Designing a minibinder against an ArsR family transcriptional regulator

The target was an ArsR family transcriptional regulator from Armatimonadota, possibly a single domain of it: MPTHLKRSLEEISCEVYNSDPTRVRRVAKVMPSEETSDEAARQLKAVADPVRLRILYALSKEPLCVCELSVLLNMSMPAVSHHLRILLSAGLLKVRKEGKFACYHLRDSHFARTMLQPILRSLSQKEEA

Starting binder: MTKKERRQIKGLIAQWINMGGSQEALEELKKLGKTEEILEIAKEFKEYFPKEFEEFERLMKEQ

Backbone model:
């Protein structure tokens, strides 16, 4: 066991408190990996932008090309393309040529179903009933 | 050049940028025979995509 890790574990054991070491072990068993946490954070960072949320919301309704998003959002095509690049790189979109121009689609993924869709639902103008 | 043509050209440039250098978009742009006008329009993308603009310029000037 690396020396810095061993020392860190000893620092968790607090002399002032009667801590339950089995509680730490129970939580440790179900902790996500660092890789899982890093991937989720990357995807959340790509979503955490007002323009990109509006793009994602629009694409949740219909596939759209850069020109259509440019009109919808009242933004230049280069600016829209910049945000689309960020979303594509995060694995949140896919692009397919549909006729003359490419259309962007939300990618179906575990993140999309469990994290993104609830966020997009919170943006909807739906009644509280 | 019409406003409709300019919009279509911008859409193809954006497609080339975000589809990793789409050969189809590049070839459609070359078929228009308006390389200098297309490069002028492409300058609008240079601020966001400087490396892609340089590559695009090089490719548009090739046979």
């Amino acid at each position: 066991m690396p020396t810095h890790l061993k020392r860190s574990l000893e620092e968790i054991s607090c002399e002032v408190y009667n801590s339950d070491p089995t509680r730490v072990r129970r939580v440790a068993k179900v902790m996500p990996s660092e890789e899982t946490s890093d991937e989720a954070a990357r995807q959340l960072k790509a979503v955490a932008d007002p323009v990109r949320l509006r793009i994602l919301y629009a694409l949740s309704k219909e596939p759209l090309c850069v020109c259509e998003l440019s009109v919808l959002l009242n933004m230049s095509m280069p600016a829209v393309s910049h945000h689309l690049r960020i979303l594509l790189s995060a694995g949140l979109l896919k692009v397919r040529k549909e006729g003359k121009f490419a259309c962007y689609h939300l990618r179906d993924s575990h993140f999309a179903r469990t994290m993104l869709q609830p966020i997009l639902r919170s943006l909807s103008q739906k009644e509280e009933a | 050049m019409t406003k409709k043509e300019r919009r279509q050209i911008k859409g193809l440039i954006a497609q080339w940028i975000n589809m990793g250098g789409s050969q189809e978009a590049l070839e459609e742009l070359k078929k228009l025979g308006k390389t200098e006008e297309i490069l002028e329009i492409a300058k609008e993308f240079k601020e966001y995509f400087p490396k892609e603009f340089e590559e695009f310029e090089r490719l548009m000037k090739e046979q």

Nothing was measured in the lab: all structures were predicted, and each effect was judged from the computed interface.

Round 1 tested E24D in binder helix 2, where the glutamate only grazed target K97. The substitution was predicted to be neutral, and the starting design remained the reference. The aspartate lay against K97 and formed a salt bridge, but this closer pairing brought no evident gain.

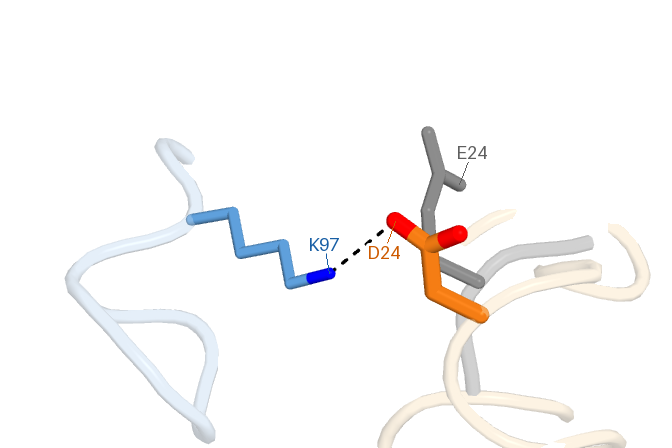
E24D beside target K97, with the old side chain in gray, the new one in orange and target residues in blue. Dashes in these pictures mark polar contacts in a single prediction; the text follows the consensus of the predictions, so the two can differ.

Round 2 combined R7K and Q15D in helix 1. R7 rested on target C67 and M77, while Q15 touched target A102 and hydrogen-bonded to its backbone. The pair ranked worse and was dropped. Both new residues kept those contacts, but binder N18 lost its hydrogen bonds to target S81 and R85, so the cost may have arisen further along the helix.

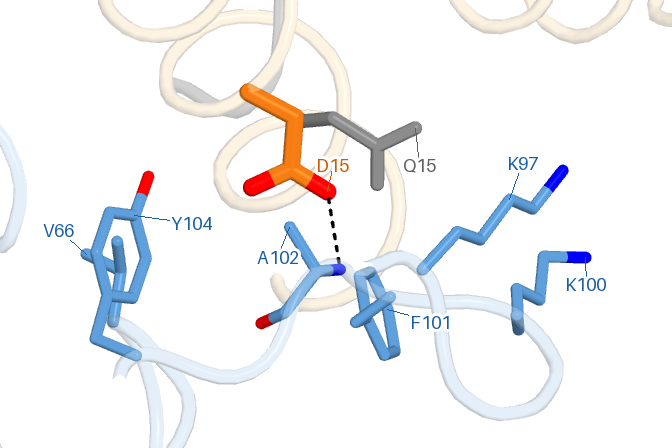
Q15D with target F101, A102 and Y104.

Round 3 made N18L in helix 1. The asparagine touched target L88 and hydrogen-bonded to R85 and the backbone of S81. Predicted affinity rose sharply, and this became the reference. The leucine nestled among target S81, L84, R85, L88 and Y104. This largely nonpolar pocket between a helix and a strand probably gained more from burying a hydrocarbon side chain than from the amide's hydrogen bonds.

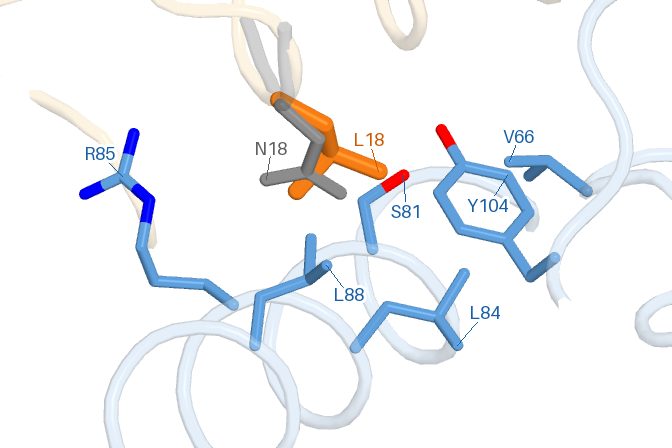
N18L among target S81, L84, R85, L88 and Y104.

Round 4 paired G11N with M19L, both in helix 1. G11 hardly reached target M77, and M19 lay against target V95. The calculation favored the pair, and both were carried forward. N11 met target F101 and L19 kept the V95 contact, although binder I17 lost a backbone hydrogen bond to target R85. Replacing glycine may have filled a gap or steadied the helix, but neither substitution was tested alone.

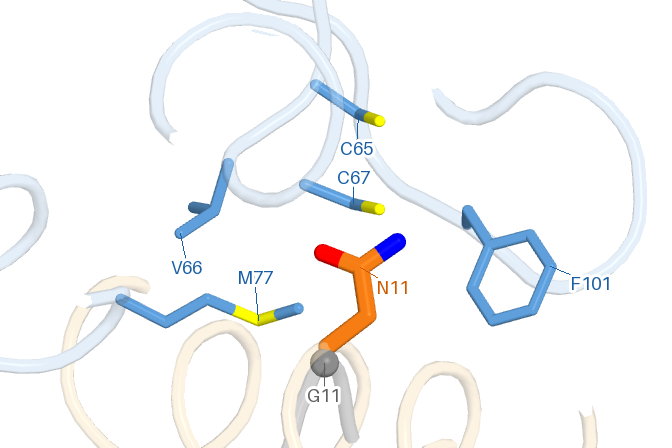
G11N near target C67, M77 and F101.

Round 5 introduced L18E, E24R and E52S. L18 occupied the pocket, while E24 and, in helix 4, E52 formed salt bridges with target K97 and R85 respectively. The variant ranked far worse and was discarded. E18 hydrogen-bonded to target S81 and Y104 but no longer touched L88, R24 put a positive charge beside K97, and S52 scarcely reached R85. Burying a carboxylate and bringing like charges together were both plausible costs.

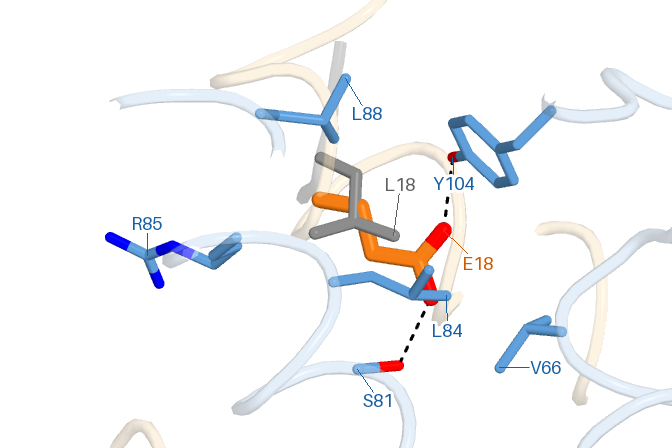
L18E among target V66, S81, L84 and Y104.

Round 6 brought together Q15N, S22D in the loop after helix 1, and A25I in helix 2. Q15 contacted target F101 and A102, with a hydrogen bond to the latter's backbone. S22 brushed target K97, and A25 had no steady partner. The set was predicted to be beneficial and became the reference. N15 stayed against A102 and hydrogen-bonded to target Y104, D22 formed a salt bridge with K97, and I25 lay against K97 and K100. Several binder contacts with F101 disappeared as others formed around target residues 97 to 100. The gain may have come from matching these lysines with both negative charge and a nonpolar surface for their long stems.

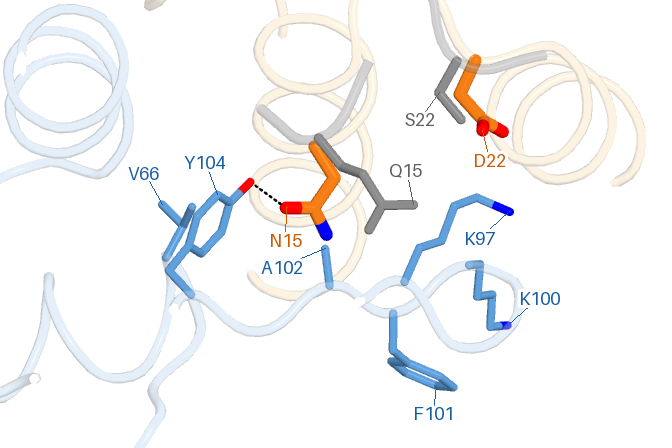
Q15N and S22D with target K97, A102 and Y104.

Round 7 tried N11M, L18I and E24N. In the reference, N11 now touched target C67 and hydrogen-bonded to its backbone, L18 filled the pocket, and E24 paired with target K97 beside G99. Predicted affinity fell, so none was kept. M11 touched target C67, M77 and F101 without the hydrogen bond, I18 lost R85 and L88, and N24 had no lasting contact. Any of these losses could have contributed.

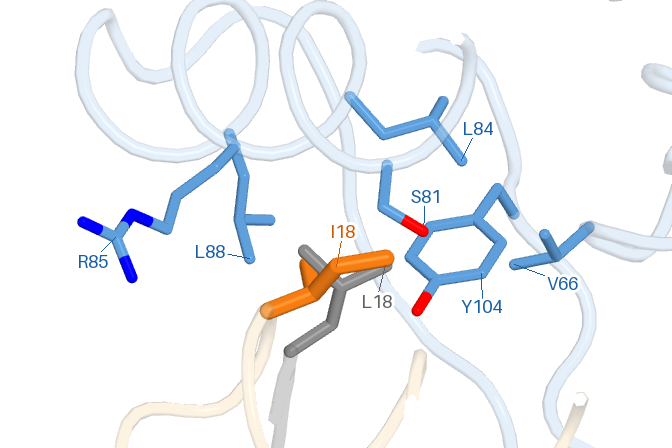
L18I with target S81, L84, R85, L88 and Y104.

Round 8 changed helix 1 with K10R, where the lysine leaned on target M77. The ranking was essentially unchanged, and K10 stayed. Arginine made the same contact, suggesting that either long side chain could cover the methionine.

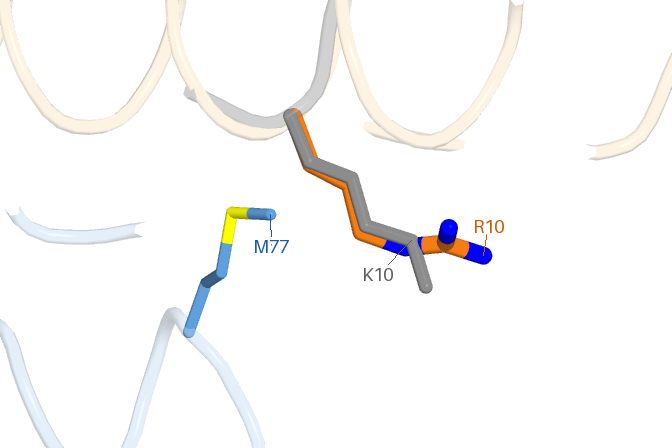
K10R beside target M77.

Round 9 combined A14Y, I25Q and Y48K. A14 in helix 1 faced target V66, I25 lay against target K97 and K100, and Y48 in helix 3 covered target P78, A79 and H82. The calculation strongly disfavored the set, which was rejected. The binder could not be placed reliably, so no new contacts could be read. Tyrosine may have been too large for the space beside V66, though the other substitutions also removed useful-looking surfaces.

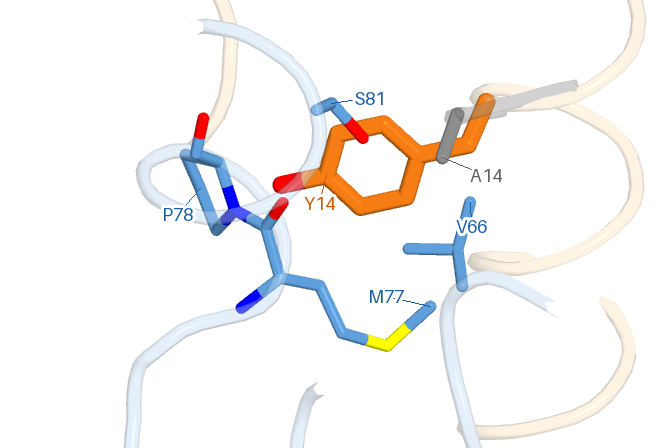
A14Y near target V66, M77, P78 and S81.

Round 10 made N11V, A14F and N15R along helix 1. N11 hydrogen-bonded to the target C67 backbone, A14 touched V66, and N15 hydrogen-bonded to Y104. This variant ranked far worse and was set aside. Its position on the target was uncertain. Crowding at 14 or 15 and the removal of both amides were possible causes that could not be separated.

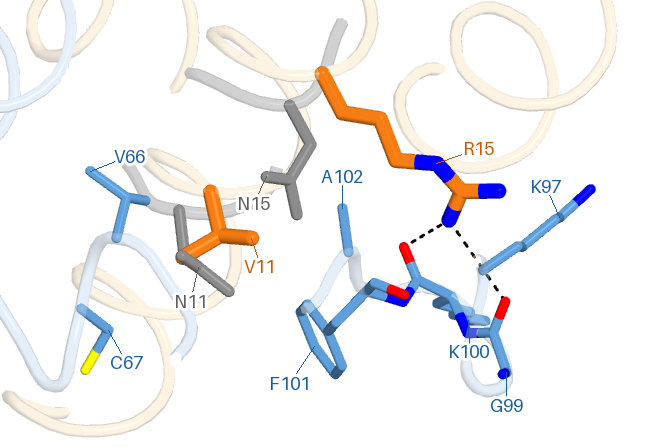
N15R and N11V near target V66, C67, F101 and A102.

Round 11 tested A14T, E28Q and F45L. A14 sat against target V66, E28 in helix 2 formed a salt bridge with target K100, and F45 in helix 3 covered target M77 and P78. Predicted affinity dropped steeply, leaving the reference in place. No dependable binding arrangement emerged. Every replacement of A14 had enlarged it, consistent with a tight space, but here a charge and an aromatic ring were removed as well.

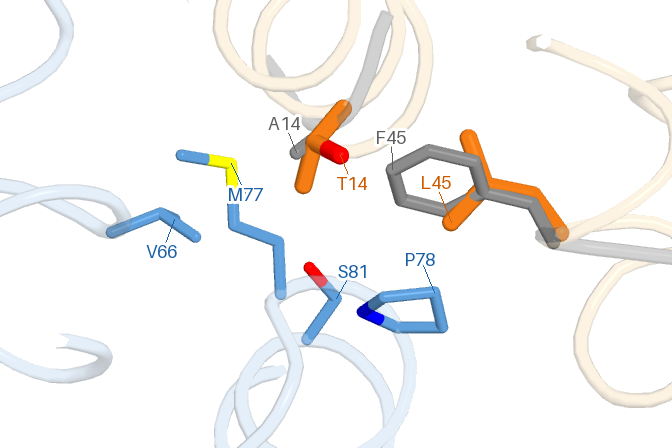
F45L and A14T near target V66, M77 and P78.

Round 12 took E52S alone, at the glutamate that paired with target R85. It was predicted to be neutral and was not adopted. Serine made no steady target contact, so the salt bridge appeared dispensable. This suggested that the fall in round 5 came mainly from L18E, E24R or both.

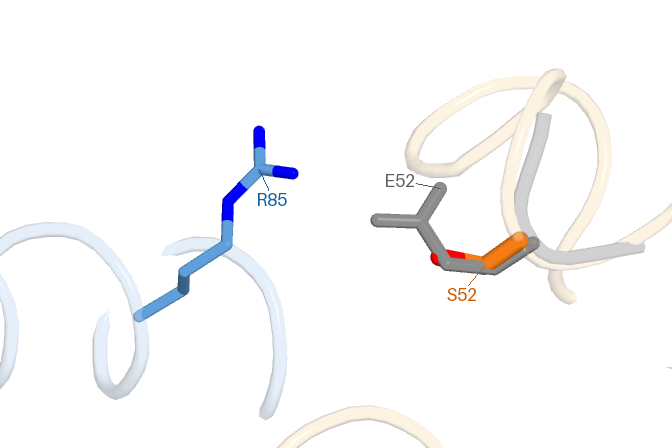
E52S beside target R85.

Round 13 combined N11V, N15L and I25V. The asparagines hydrogen-bonded to the target C67 backbone and to Y104, and I25 contacted target K97 and K100. The set was predicted to be strongly deleterious and was dropped. The model could not settle on a placement. Valine and leucine side chains cannot supply those hydrogen bonds, which may have mattered, as may the shorter reach at 25.

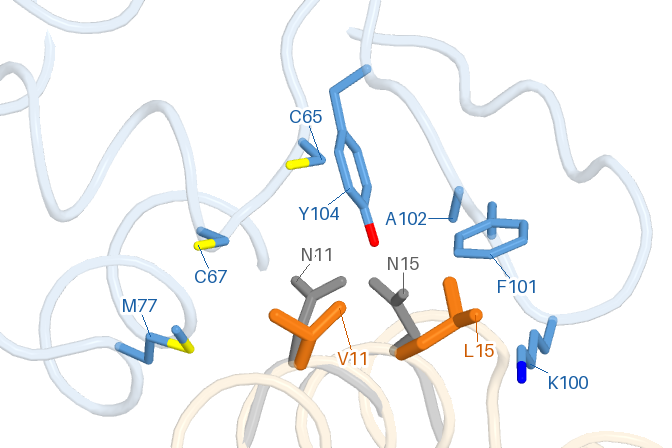
N11V and N15L laid onto the earlier design's pose, near target C67, A102 and Y104.

Round 14 made the single substitution N15Y, where asparagine touched target A102 and hydrogen-bonded to Y104. It ranked far worse, and N15 was retained. This change alone left the binder without a trustworthy placement. The likely explanation was that a bulky ring did not fit against the target strand, where the amides of glutamine and asparagine had both found partners.

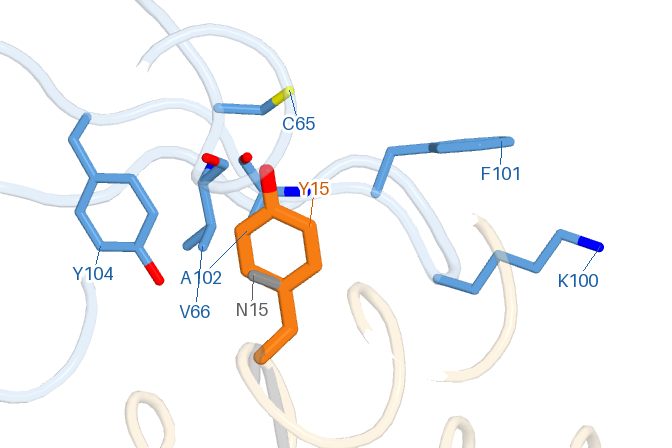
N15Y laid onto the earlier design's pose, near target F101, A102 and Y104.

Round 15 introduced L18V, E24Q and F49Q. L18 sat in the pocket, E24 paired with target K97, and F49, in the loop after helix 3, lay over target S81, H82 and R85. The calculation disfavored the combination, and it was not kept. V18 lost its packing with target R85 and L88, though its backbone hydrogen-bonded to R85. Q24 hydrogen-bonded to K97, and Q49 to the target P78 backbone. These bonds apparently did not compensate for the lost nonpolar contact and salt bridge.

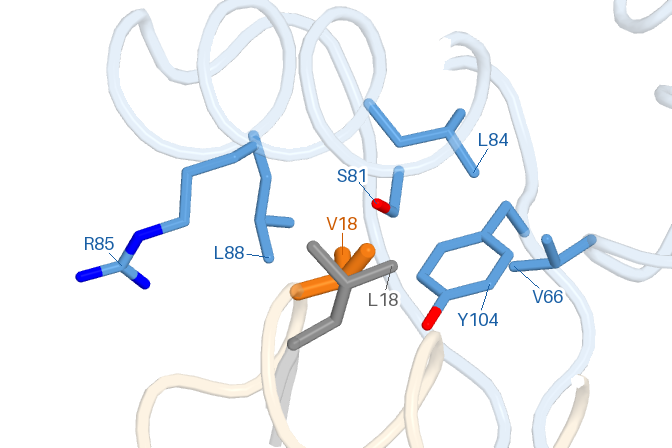
L18V with target S81, L84, R85, L88 and Y104.

Round 16 tried K10I, L18I and E44K. K10 rested on target M77, L18 filled the pocket, and E44 in helix 3 only skimmed target P78. Predicted affinity fell, and the reference stood. I10 and K44 made much the same contacts as before, but I18 again missed target R85 and L88. Binder N11 also lost target C67, and F45 lost M77. Although never isolated, isoleucine and valine at 18 both seemed to branch too near the backbone to fill the pocket.

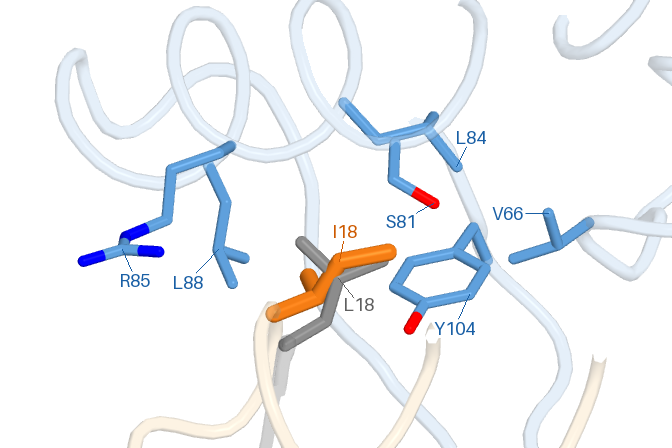
L18I among target S81, L84, R85, L88 and Y104.

Round 17 paired E44W with E52D. E44 lay at the fringe of target P78, and E52 formed its salt bridge with target R85. The pair was predicted to be deleterious and was discarded. W44 spread over target S76, M77 and P78, and D52 kept the bridge, but binder R7 lost its packing against M77 and N11 against C67. The large ring may have gained its contacts at the expense of helix 1.

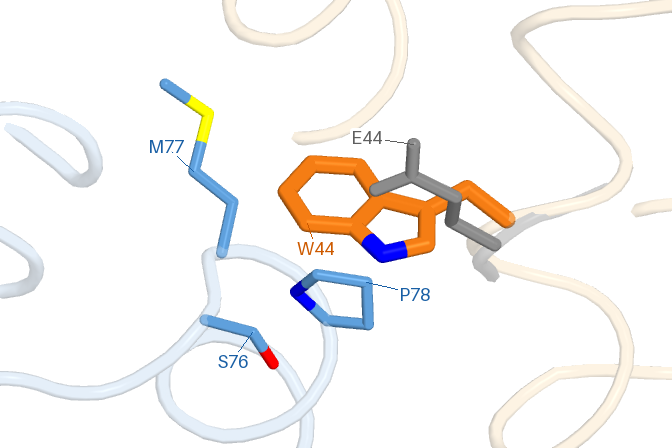
E44W with target S76, M77 and P78.

Round 18 tested L18Q, at the leucine touching target S81, L84, R85, L88 and Y104. It ranked worse and was not adopted. Glutamine hydrogen-bonded to Y104 and the S81 backbone but lost L84, R85 and L88, while binder N11 and N15 lost their hydrogen bonds to target C67 and Y104. As with asparagine, polar bonding seemed a poor substitute for filling this pocket.

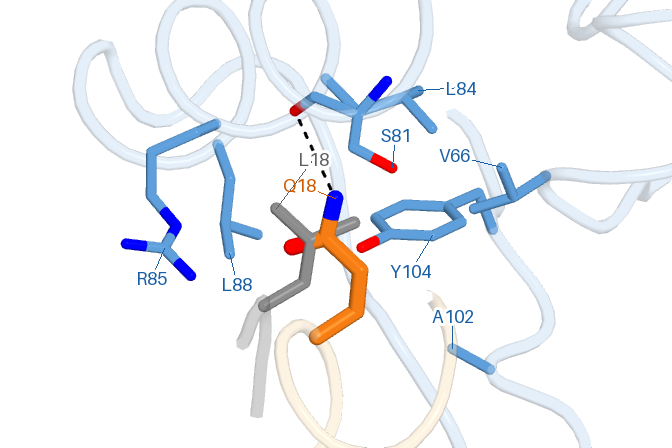
L18Q with target S81, L84, L88 and Y104.

The best design was the reference from round 6, carrying G11N, Q15N, N18L, M19L, S22D and A25I. It ranked far better than the start, with a confidently predicted interface.

Final binder: MTKKERRQIKNLIANWILLGGDQEILEELKKLGKTEEILEIAKEFKEYFPKEFEEFERLMKEQ

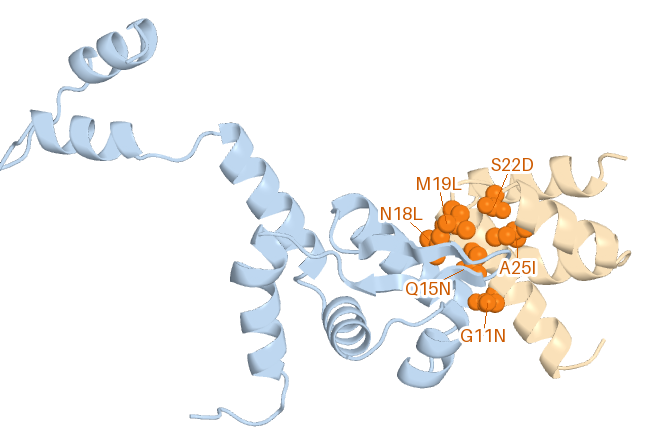
The final complex, with the target in pale blue, the binder in pale orange and side chains that differ from the start as orange spheres.

Against this target, the predictions most clearly favored leucine at binder position 18, in the pocket formed by target S81, L84, R85, L88 and Y104. Polar residues ranked worse there, as did variants carrying isoleucine or valine. Along the same helix, the favored design had compact amides at 11 and 15, bonding to the target C67 backbone and Y104, alanine at 14 against V66, and leucine at 19 against V95. Tyrosine at 15 was strongly disfavored, as was every combination that enlarged 14.

Around target K97 and K100, the calculations favored a set with acids at binder 22, 24 and 28 and isoleucine at 25, while variants that removed an acid ranked worse. Binder F45, Y48 and F49 covered the target helix from M77 to R85, and variants replacing any of these rings also ranked worse. Both patterns came from combined substitutions and remained tentative for individual positions. Arginine at 10 and serine at 52 were tolerated. Overall, the predictions favored a snug nonpolar anchor with small polar neighbors, and argued against buried charge, positive charge beside K97, and extra bulk at 14 or 15.